User: The target is an FHA domain-containing protein: MAEGSLCPILELRCQGKVLGRYSLEPFHSLSIGRDPGNPIVVNDPAISRHHAEIFTLSTQRRDVVIKDLGSTNGTRVRGQRIERQILEIGDVIQLGSHELVLVRS

The starting nanobody, numbered sequentially like the target, is: QVQLAETGGGLVQPGGARTLSCAASESLSNFLVIGWYRQAPGKPRELVAEITSDGRTYYGDSLKGRFTISRDNAANTVNLQMNNLAPEDTALYYCNALWDYGLYVRYYWGQGTQVTVSS

A model of the two together, with the target as the first chain:
Amino acid sequence: MAEGSLCPILELRCQGKVLGRYSLEPFHSLSIGRDPGNPIVVNDPAISRHHAEIFTLSTQRRDVVIKDLGSTNGTRVRGQRIERQILEIGDVIQLGSHELVLVRS
Amino acid sequence: QVQLAETGGGLVQPGGARTLSCAASESLSNFLVIGWYRQAPGKPRELVAEITSDGRTYYGDSLKGRFTISRDNAANTVNLQMNNLAPEDTALYYCNALWDYGLYVRYYWGQGTQVTVSS
């Protein structure tokens, strides 16, 4: 990776328990949903099969972006329903009873 | 699926200039970011320049002031103007695009175009 060795990391949690950690590699995106084909699988009835997607907008600035994919119940960050949102470290994406947290960017 | 084709490479003398073009097979209305990267033999691939759909640009640290990225909607290309080229700029130059299809986003790479600056 040309911009150093540290990739953004997303942490999936449910009721405070960490279920998984996911590294956002350069030139890759991480889709989120109930469908087992997603890199981030969220087994939650409130979550669409293809719910949202996380990617970087700029490799120089490493802006981490969450994009809602037309989900039934929407994607919320900081209490607000979003279509597309730049995340900051500590931001929590609400996913039904689950949370996805940007723990390193 | 988007296909990217780089043109404009070739042999150039030190101090020379080149414009590289990255042509997209689909309209530029749906990209989120398109960038130029380069890789010299034995070195990791590095960012040269990138441009977002809203026109913001970013450049690799060692390239400030010599290279300019721009978008040409009429030609459906993203161009890299390179000035004052030096032997250390010799590399295979690639474009990469992050494309938004609504239901997913996807990264695409071109095949690359070689720029060789004589020593």
């Amino acid at each position: 990776m040309a911009e150093g060795s540290l990739c953004p990391i997303l942490e999936l949690r449910c009721q405070g328990k960490v279920l998984g950690r996911y590294s956002l590699e350069p030139f890759h995106s991480l889709s989120i949903g109930r469908d087992p084909g997603n890199p981030i699988v969220v087994n939650d009835p409130a979550i669409s099969r293809h719910h949202a997607e996380i990617f970087t907008l700029s490799t120089q600035r490493r802006d981490v972006v969450i994009k809602d994919l037309g989900s039934t119940n929407g994607t919320r960050v900081r209490g607000q329903r979003i279509e597309r949102q730049i995340l900051e470290i500590g931001d929590v994406i609400q996913l039904g009873s689950h949370e996805l947290v940007l723990v390193r960017s | 699926q988007v296909q990217l084709a780089e043109t404009g490479g070739g042999l150039v003398q030190p101090g020379g200039a080149r414009t590289l073009s990255c042509a997209a097979s689909e309209s530029l209305s749906n990209f989120l970011v398109i960038g130029w990267y380069r890789q010299a033999p034995g070195k990791p691939r590095e960012l040269v320049a990138e441009i977002t759909s809203d026109g913001r640009t970013y450049y690799g640290d060692s390239l400030k002031g010599r290279f300019t990225i721009s978008r040409d909607n009429a030609a459906n290309t993203v161009n890299l103007q390179m000035n004052n080229l030096a032997p250390e700029d010799t590399a295979l130059y690639y474009c990469n695009a992050l494309w938004d299809y609504g239901l997913y986003v996807r990264y695409y790479w071109g095949q690359g175009t070689q720029v060789t600056v004589s020593s």

Advisor: Every structure and outcome here is a computed view of the interface, not a measurement.

User: The first mutant changes binder Leu103 to Arg, Tyr104 to Ser and Tyr107 to Arg. The first two only graze the target, while Tyr107 rests on target Phe27 and His28 and hydrogen-bonds to Thr56's backbone. Which way does affinity shift?

Advisor: Sharply downward, in the prediction. No reliable pose emerges, possibly because the Phe27 patch loses an aromatic partner.

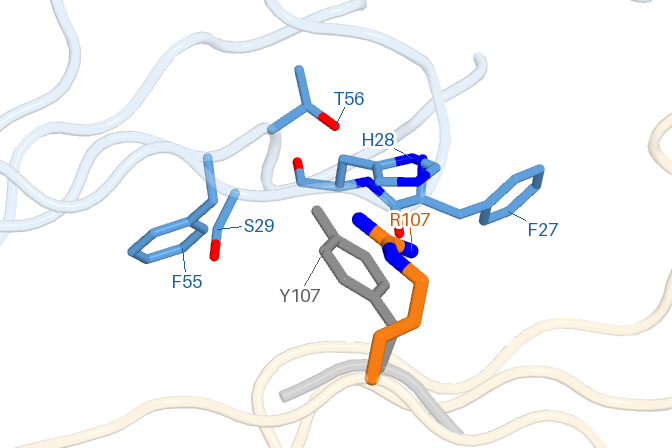
Tyr107 to Arg is overlaid on the earlier pose near target Phe27 and His28, with the old side chain gray, the new orange and target residues blue. Each close-up shows one of several predicted models, with close polar atoms joined by dashes; the text follows the consensus of the predictions, so the two can differ.

User: Take Leu32 to Arg, Glu50 to Gln and Tyr58 to Asn. Leu32 touches target Phe55, while the others hydrogen-bond within the target's Ser58–Arg61 loop. Stronger or weaker?

Advisor: Much weaker, as modelled, with no dependable placement. Putting charge against target Phe55 may be costly, though no change is isolated.

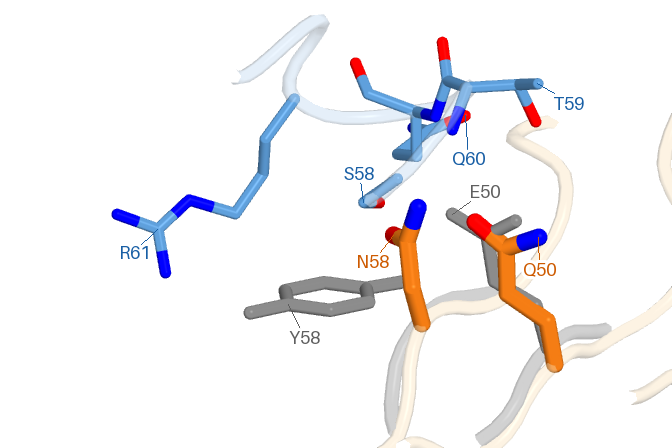
Glu50 to Gln and Tyr58 to Asn are overlaid on the earlier pose beside target Ser58–Arg61.

User: Would Val33 to Tyr, Tyr58 to Thr and Val105 to Thr loosen the hold? The originals touch target Leu57, that loop, and Glu53 and Phe55, respectively.

Advisor: Yes, the predicted hold loosens. Tyr33 meets target Ser58, Thr58 keeps only target Gln60, and Thr105 trades packing on target Glu53 for another hydrogen bond. Lost nonpolar contact may outweigh that bond.

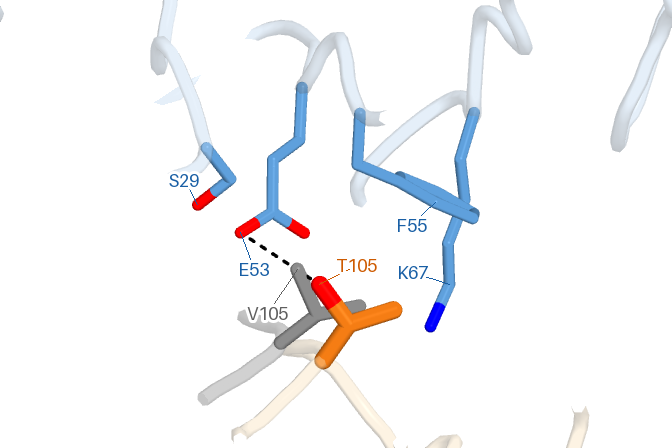
Val105 to Thr appears beside target Glu53 and Phe55.

User: Do Leu98 to Phe, Asp100 to Ala and Tyr107 to Pro help or hurt? Leu98 touches target Phe55, Asp100 pairs with target Lys67, and Tyr107 covers target Phe27.

Advisor: They are predicted to hurt badly, leaving the pose uncertain. Losing both a salt bridge and the ring at 107 is a plausible cause.

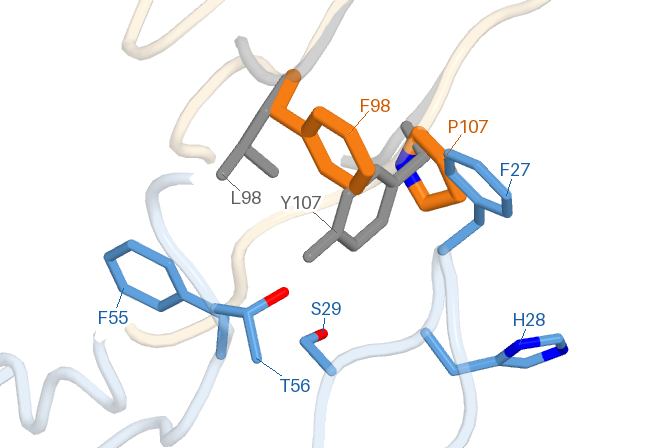
Tyr107 to Pro and Leu98 to Phe are overlaid on the earlier pose near target Phe27 and Phe55.

User: Where do Tyr58 to Asn, Trp99 to Tyr and Gly102 to Pro move affinity? Tyr58 bonds to target Arg61, Trp99 has no steady partner, and Gly102 skims target Lys67 and Leu69.

Advisor: Neither way; expected affinity is about unchanged, and the start remains the working design. Asn58 and Pro102 only brush the target and Tyr99 stays unengaged, suggesting Tyr58's contacts are dispensable.

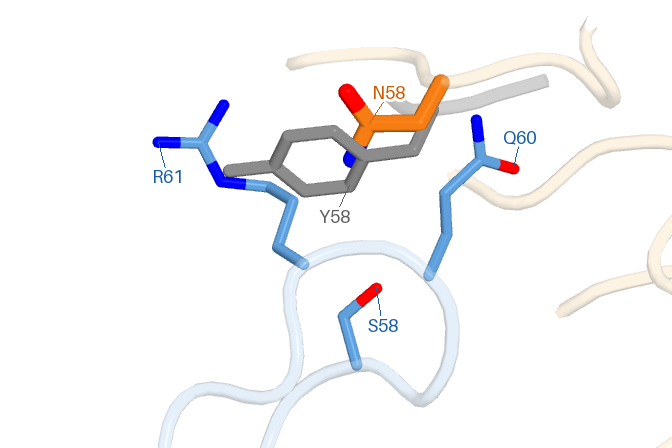
Tyr58 to Asn appears beside target Ser58, Gln60 and Arg61.

User: Is a mutant with Thr52 to Phe, Leu103 to Arg and Tyr104 to Arg stronger or weaker? Thr52 grazes target Leu57, and the others graze target Leu69.

Advisor: Stronger, by prediction, and it becomes the working design. Phe52 lies against target Leu57 and Ser58, Arg103 hydrogen-bonds to target Leu69's backbone, and Arg104 makes little contact. Binder Leu32 and Leu98 also reach Leu57, so burying that leucine may contribute.

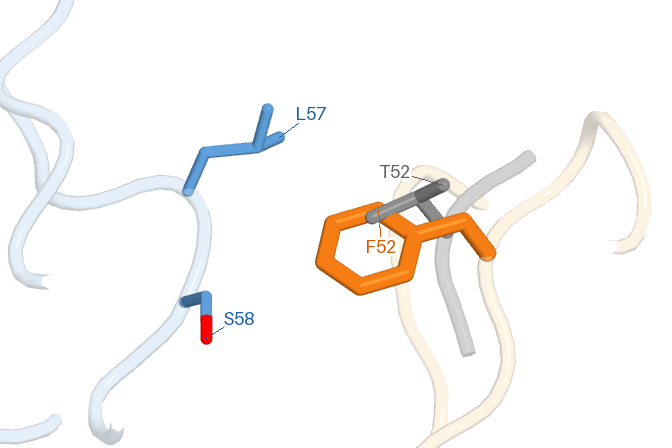
Thr52 to Phe appears beside target Leu57 and Ser58.

User: Would Tyr58 to Asp, Leu98 to Ala and Arg103 to Met loosen the grip? They currently contact target Arg61, Phe55 and Leu57, and Leu69's backbone, respectively.

Advisor: Yes, the modelled grip loosens. Asp58 forms a salt bridge with target Arg61 and Met103 leans on target Leu69, but Ala98 loses contact, probably leaving a hydrophobic gap.

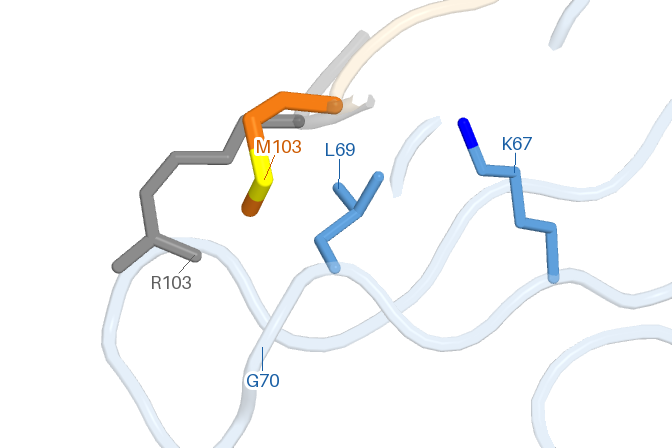
Arg103 to Met appears beside target Lys67 and Leu69.

User: Do Glu50 to Gly, Arg103 to Trp and Tyr107 to Phe help or hurt? The originals hydrogen-bond to target Ser58, Leu69 and Thr56, respectively.

Advisor: They hurt predicted binding. The pose shifts, and Phe107 touches target Phe27, His28, Phe55 and Leu57, while Gly50 and Trp103 find no steady partners. The missing hydrogen bonds may be responsible.

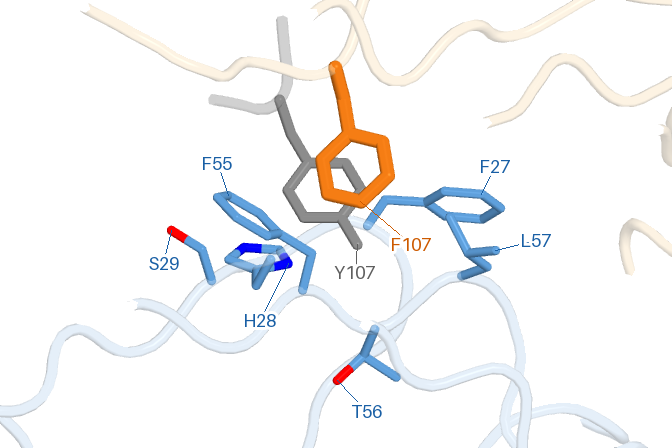
Tyr107 to Phe appears among target Phe27, His28, Phe55 and Leu57.

User: Predict the shift for Tyr58 to Asp, Arg103 to Gly and Val105 to Pro. Tyr58 touches target Arg61, Arg103 bonds to target Leu69, and Val105's backbone bonds to target Glu53.

Advisor: Computed affinity drops steeply. The binder repositions, bringing its Asp58 and Glu50 near the like-charged target Asp63. Proline has no backbone amide hydrogen, which likely explains why the Glu53 bond disappears.

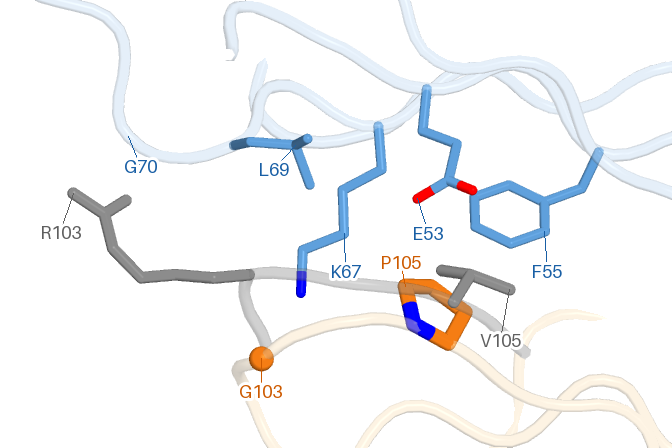
Val105 to Pro and Arg103 to Gly appear near target Glu53, Phe55 and Lys67.

User: Consider Gly102 to Leu, Arg106 to Gly and Tyr107 to Lys. Gly102 skims target Lys67, Arg106 pairs with target Glu53, and Tyr107 covers target Phe27 and His28. Stronger or weaker?

Advisor: Far weaker in the prediction, without a trustworthy pose. Removing the ring at 107 is again a suspect, alongside the lost salt bridge.

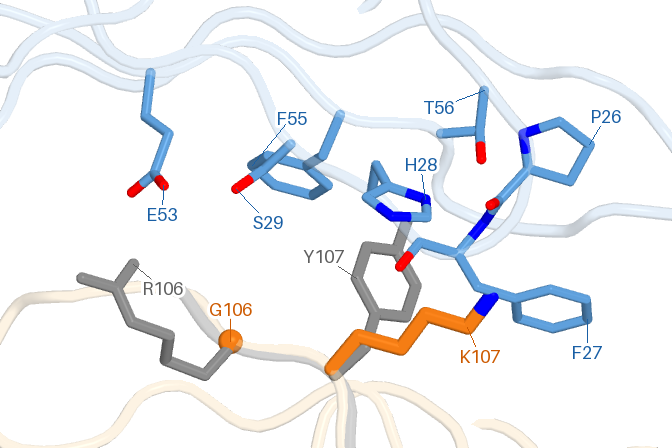
Tyr107 to Lys and Arg106 to Gly are overlaid on the earlier pose near target Phe27 and Glu53.

User: Would Tyr58 to Trp, Tyr59 to Thr and Leu98 to Ala loosen the hold? Tyr58 meets target Arg61, Tyr59's backbone bonds to target Gln60, and Leu98 spans target Phe55 and Leu57.

Advisor: Yes, it is expected to loosen greatly. Trp58 keeps its partner, but Thr59 and Ala98 disengage, and binder Arg103 and Arg106 lose their bonds. Alanine again looks too small for position 98.

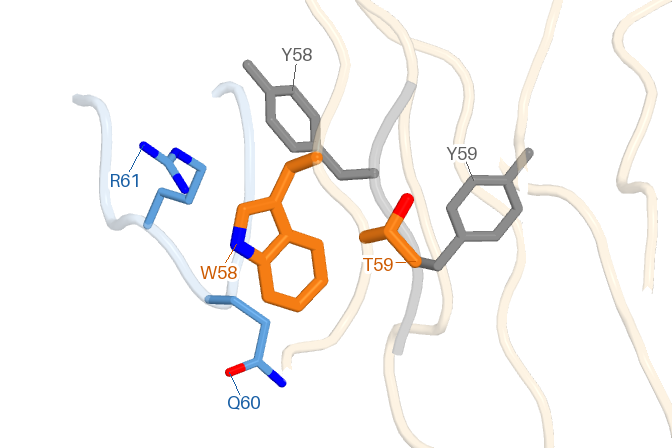
Tyr58 to Trp and Tyr59 to Thr appear beside target Gln60 and Arg61.

User: Do Leu98 to Val, Tyr101 to Gly and Tyr107 to Phe help or hurt? Leu98 spans target Phe55 and Leu57, Tyr101 lacks steady contact, and Tyr107 covers target Phe27 and His28 while bonding to Thr56.

Advisor: They help predicted binding and enter the working design. Val98 retains target Leu57, Gly101 stays unengaged, and Phe107 trades the Thr56 bonds for contact with target Phe55. The ring seems to matter more than its hydroxyl, although the gain belongs to the three changes together.

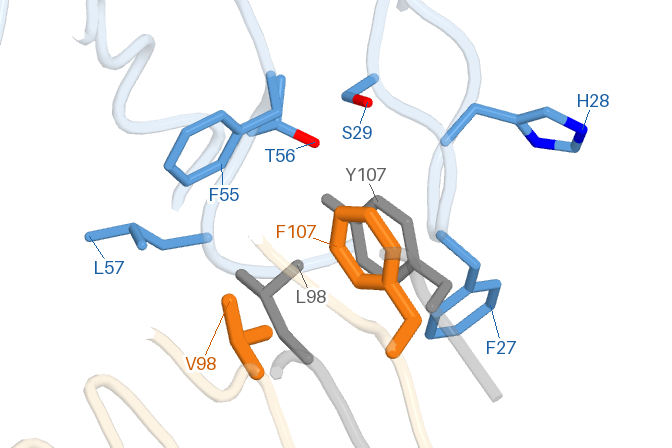
Tyr107 to Phe and Leu98 to Val appear near target Phe27, Phe55 and Leu57.

User: Which way do Tyr58 to Met, Arg103 to Asn and Arg104 to Tyr push affinity? Tyr58 touches target Arg61, Arg103 bonds to target Lys67 and Leu69, and Arg104 now bonds to target Ser29 and pairs with Glu53.

Advisor: Far downward, as computed. Met58 meets target Gln60 and Arg61, Asn103 hardly reaches the target, and Tyr104 keeps only target Leu69. Losing both arginines' polar contacts is the likely cost.

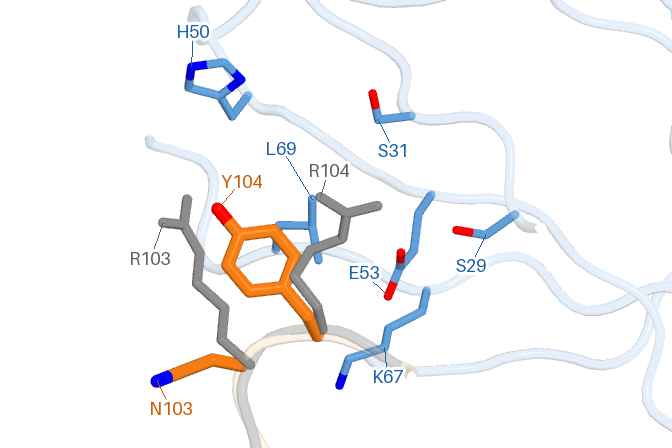
Arg104 to Tyr and Arg103 to Asn appear near target Glu53, Lys67 and Leu69.

User: Take Phe52 to Ile, Arg104 to Ile and Phe107 to Leu. Phe52 covers target Leu57 and Arg61, Arg104 pairs with target Glu53, and Phe107 meets target Phe27, His28 and Phe55. Stronger or weaker?

Advisor: Much weaker, by prediction, with no convincing pose. Branched aliphatic side chains may be poor substitutes for two flat rings and a charge.

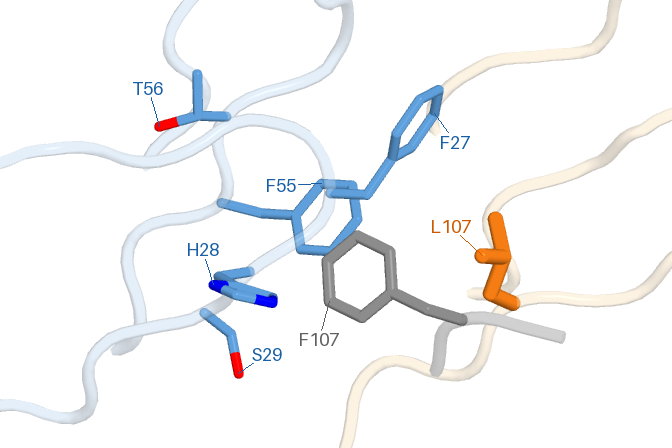
Phe107 to Leu appears near target Phe27, His28 and Phe55.

User: Would Ser53 to Asp, Arg56 to Ser and Tyr58 to Gly loosen the grip? Ser53 has no steady partner, Arg56 pairs with target Asp63 but sits near target Arg61, and Tyr58 touches that same arginine.

Advisor: No, the modelled grip tightens, and this becomes the working design. Asp53 grazes target Arg84, Ser56 hydrogen-bonds to target Arg61, and Gly58 loses contact. Replacing repulsion between arginines with a hydrogen bond plausibly helps.

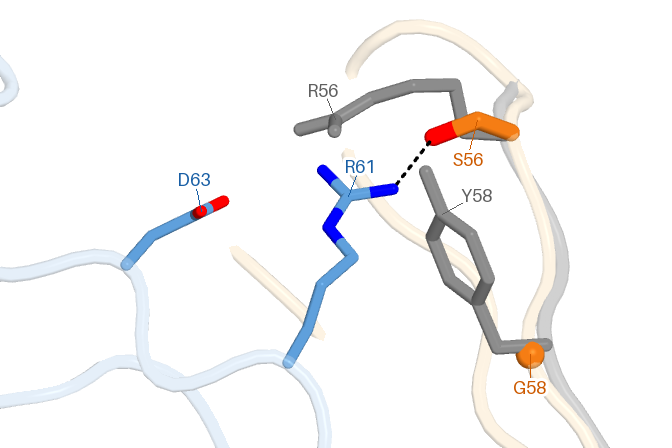
Arg56 to Ser and Tyr58 to Gly appear beside target Arg61 and Asp63.

User: Do Leu32 to Thr, Asp100 to Trp and Arg104 to His help or hurt? Leu32 touches target Phe55, Leu57 and Arg84, Asp100 forms salt bridges with target Lys67 and Arg84, and Arg104 rests on target Leu69.

Advisor: They hurt predicted binding severely. The pose moves, and Thr32 and His104 make only glancing contact. Trp100 lies against both positive target residues without offsetting their charge, probably a poor trade.

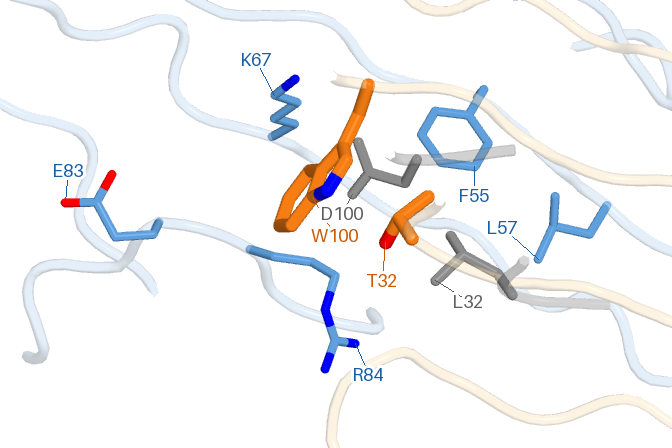
Asp100 to Trp and Leu32 to Thr appear near target Phe55, Lys67 and Arg84.

User: Which design comes out best overall?

Advisor: The working design, predicted to bind far better than the start. It carries Thr52 to Phe, Ser53 to Asp, Arg56 to Ser, Tyr58 to Gly, Leu98 to Val, Tyr101 to Gly, Leu103 to Arg, Tyr104 to Arg and Tyr107 to Phe.

Its sequence is: QVQLAETGGGLVQPGGARTLSCAASESLSNFLVIGWYRQAPGKPRELVAEIFDDGSTGYGDSLKGRFTISRDNAANTVNLQMNNLAPEDTALYYCNAVWDGGRRVRFYWGQGTQVTVSS

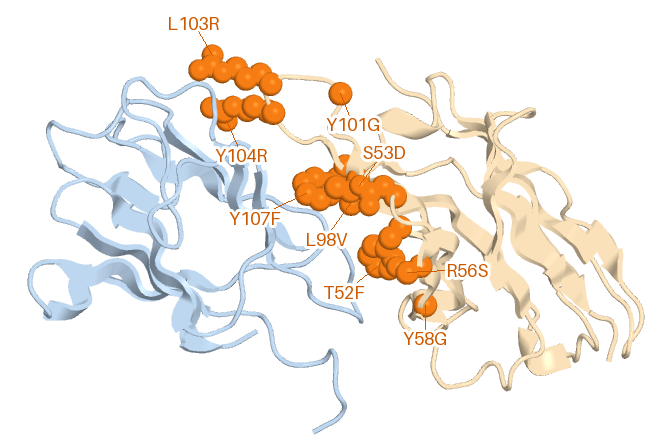
The final complex shows the target pale blue, the binder pale orange and side chains differing from the start as orange spheres.

User: What does this target want from a binder?

Advisor: The predictions favor hydrophobic cover over target Phe27, Phe55 and Leu57. The binder supplies it with aromatic rings at 107 and 52, a medium aliphatic side chain at 98, and Leu32, Val33, Tyr37 and Trp109.

Around that patch, they favor matched polar partners: Asp100 for target Lys67 and Arg84, Arg103 for target Leu69's backbone, Val105's backbone for target Glu53, Glu50 for target Ser58, and a small neutral residue at 56 for target Arg61. Binder position 58 appears not to need bulk.

Because the changes come in groups, individual preferences are inferences. The predictions argue against a nonaromatic residue at 107, alanine at 98, proline at 105, a polar residue at 32, and removing the acids at 50 and 100.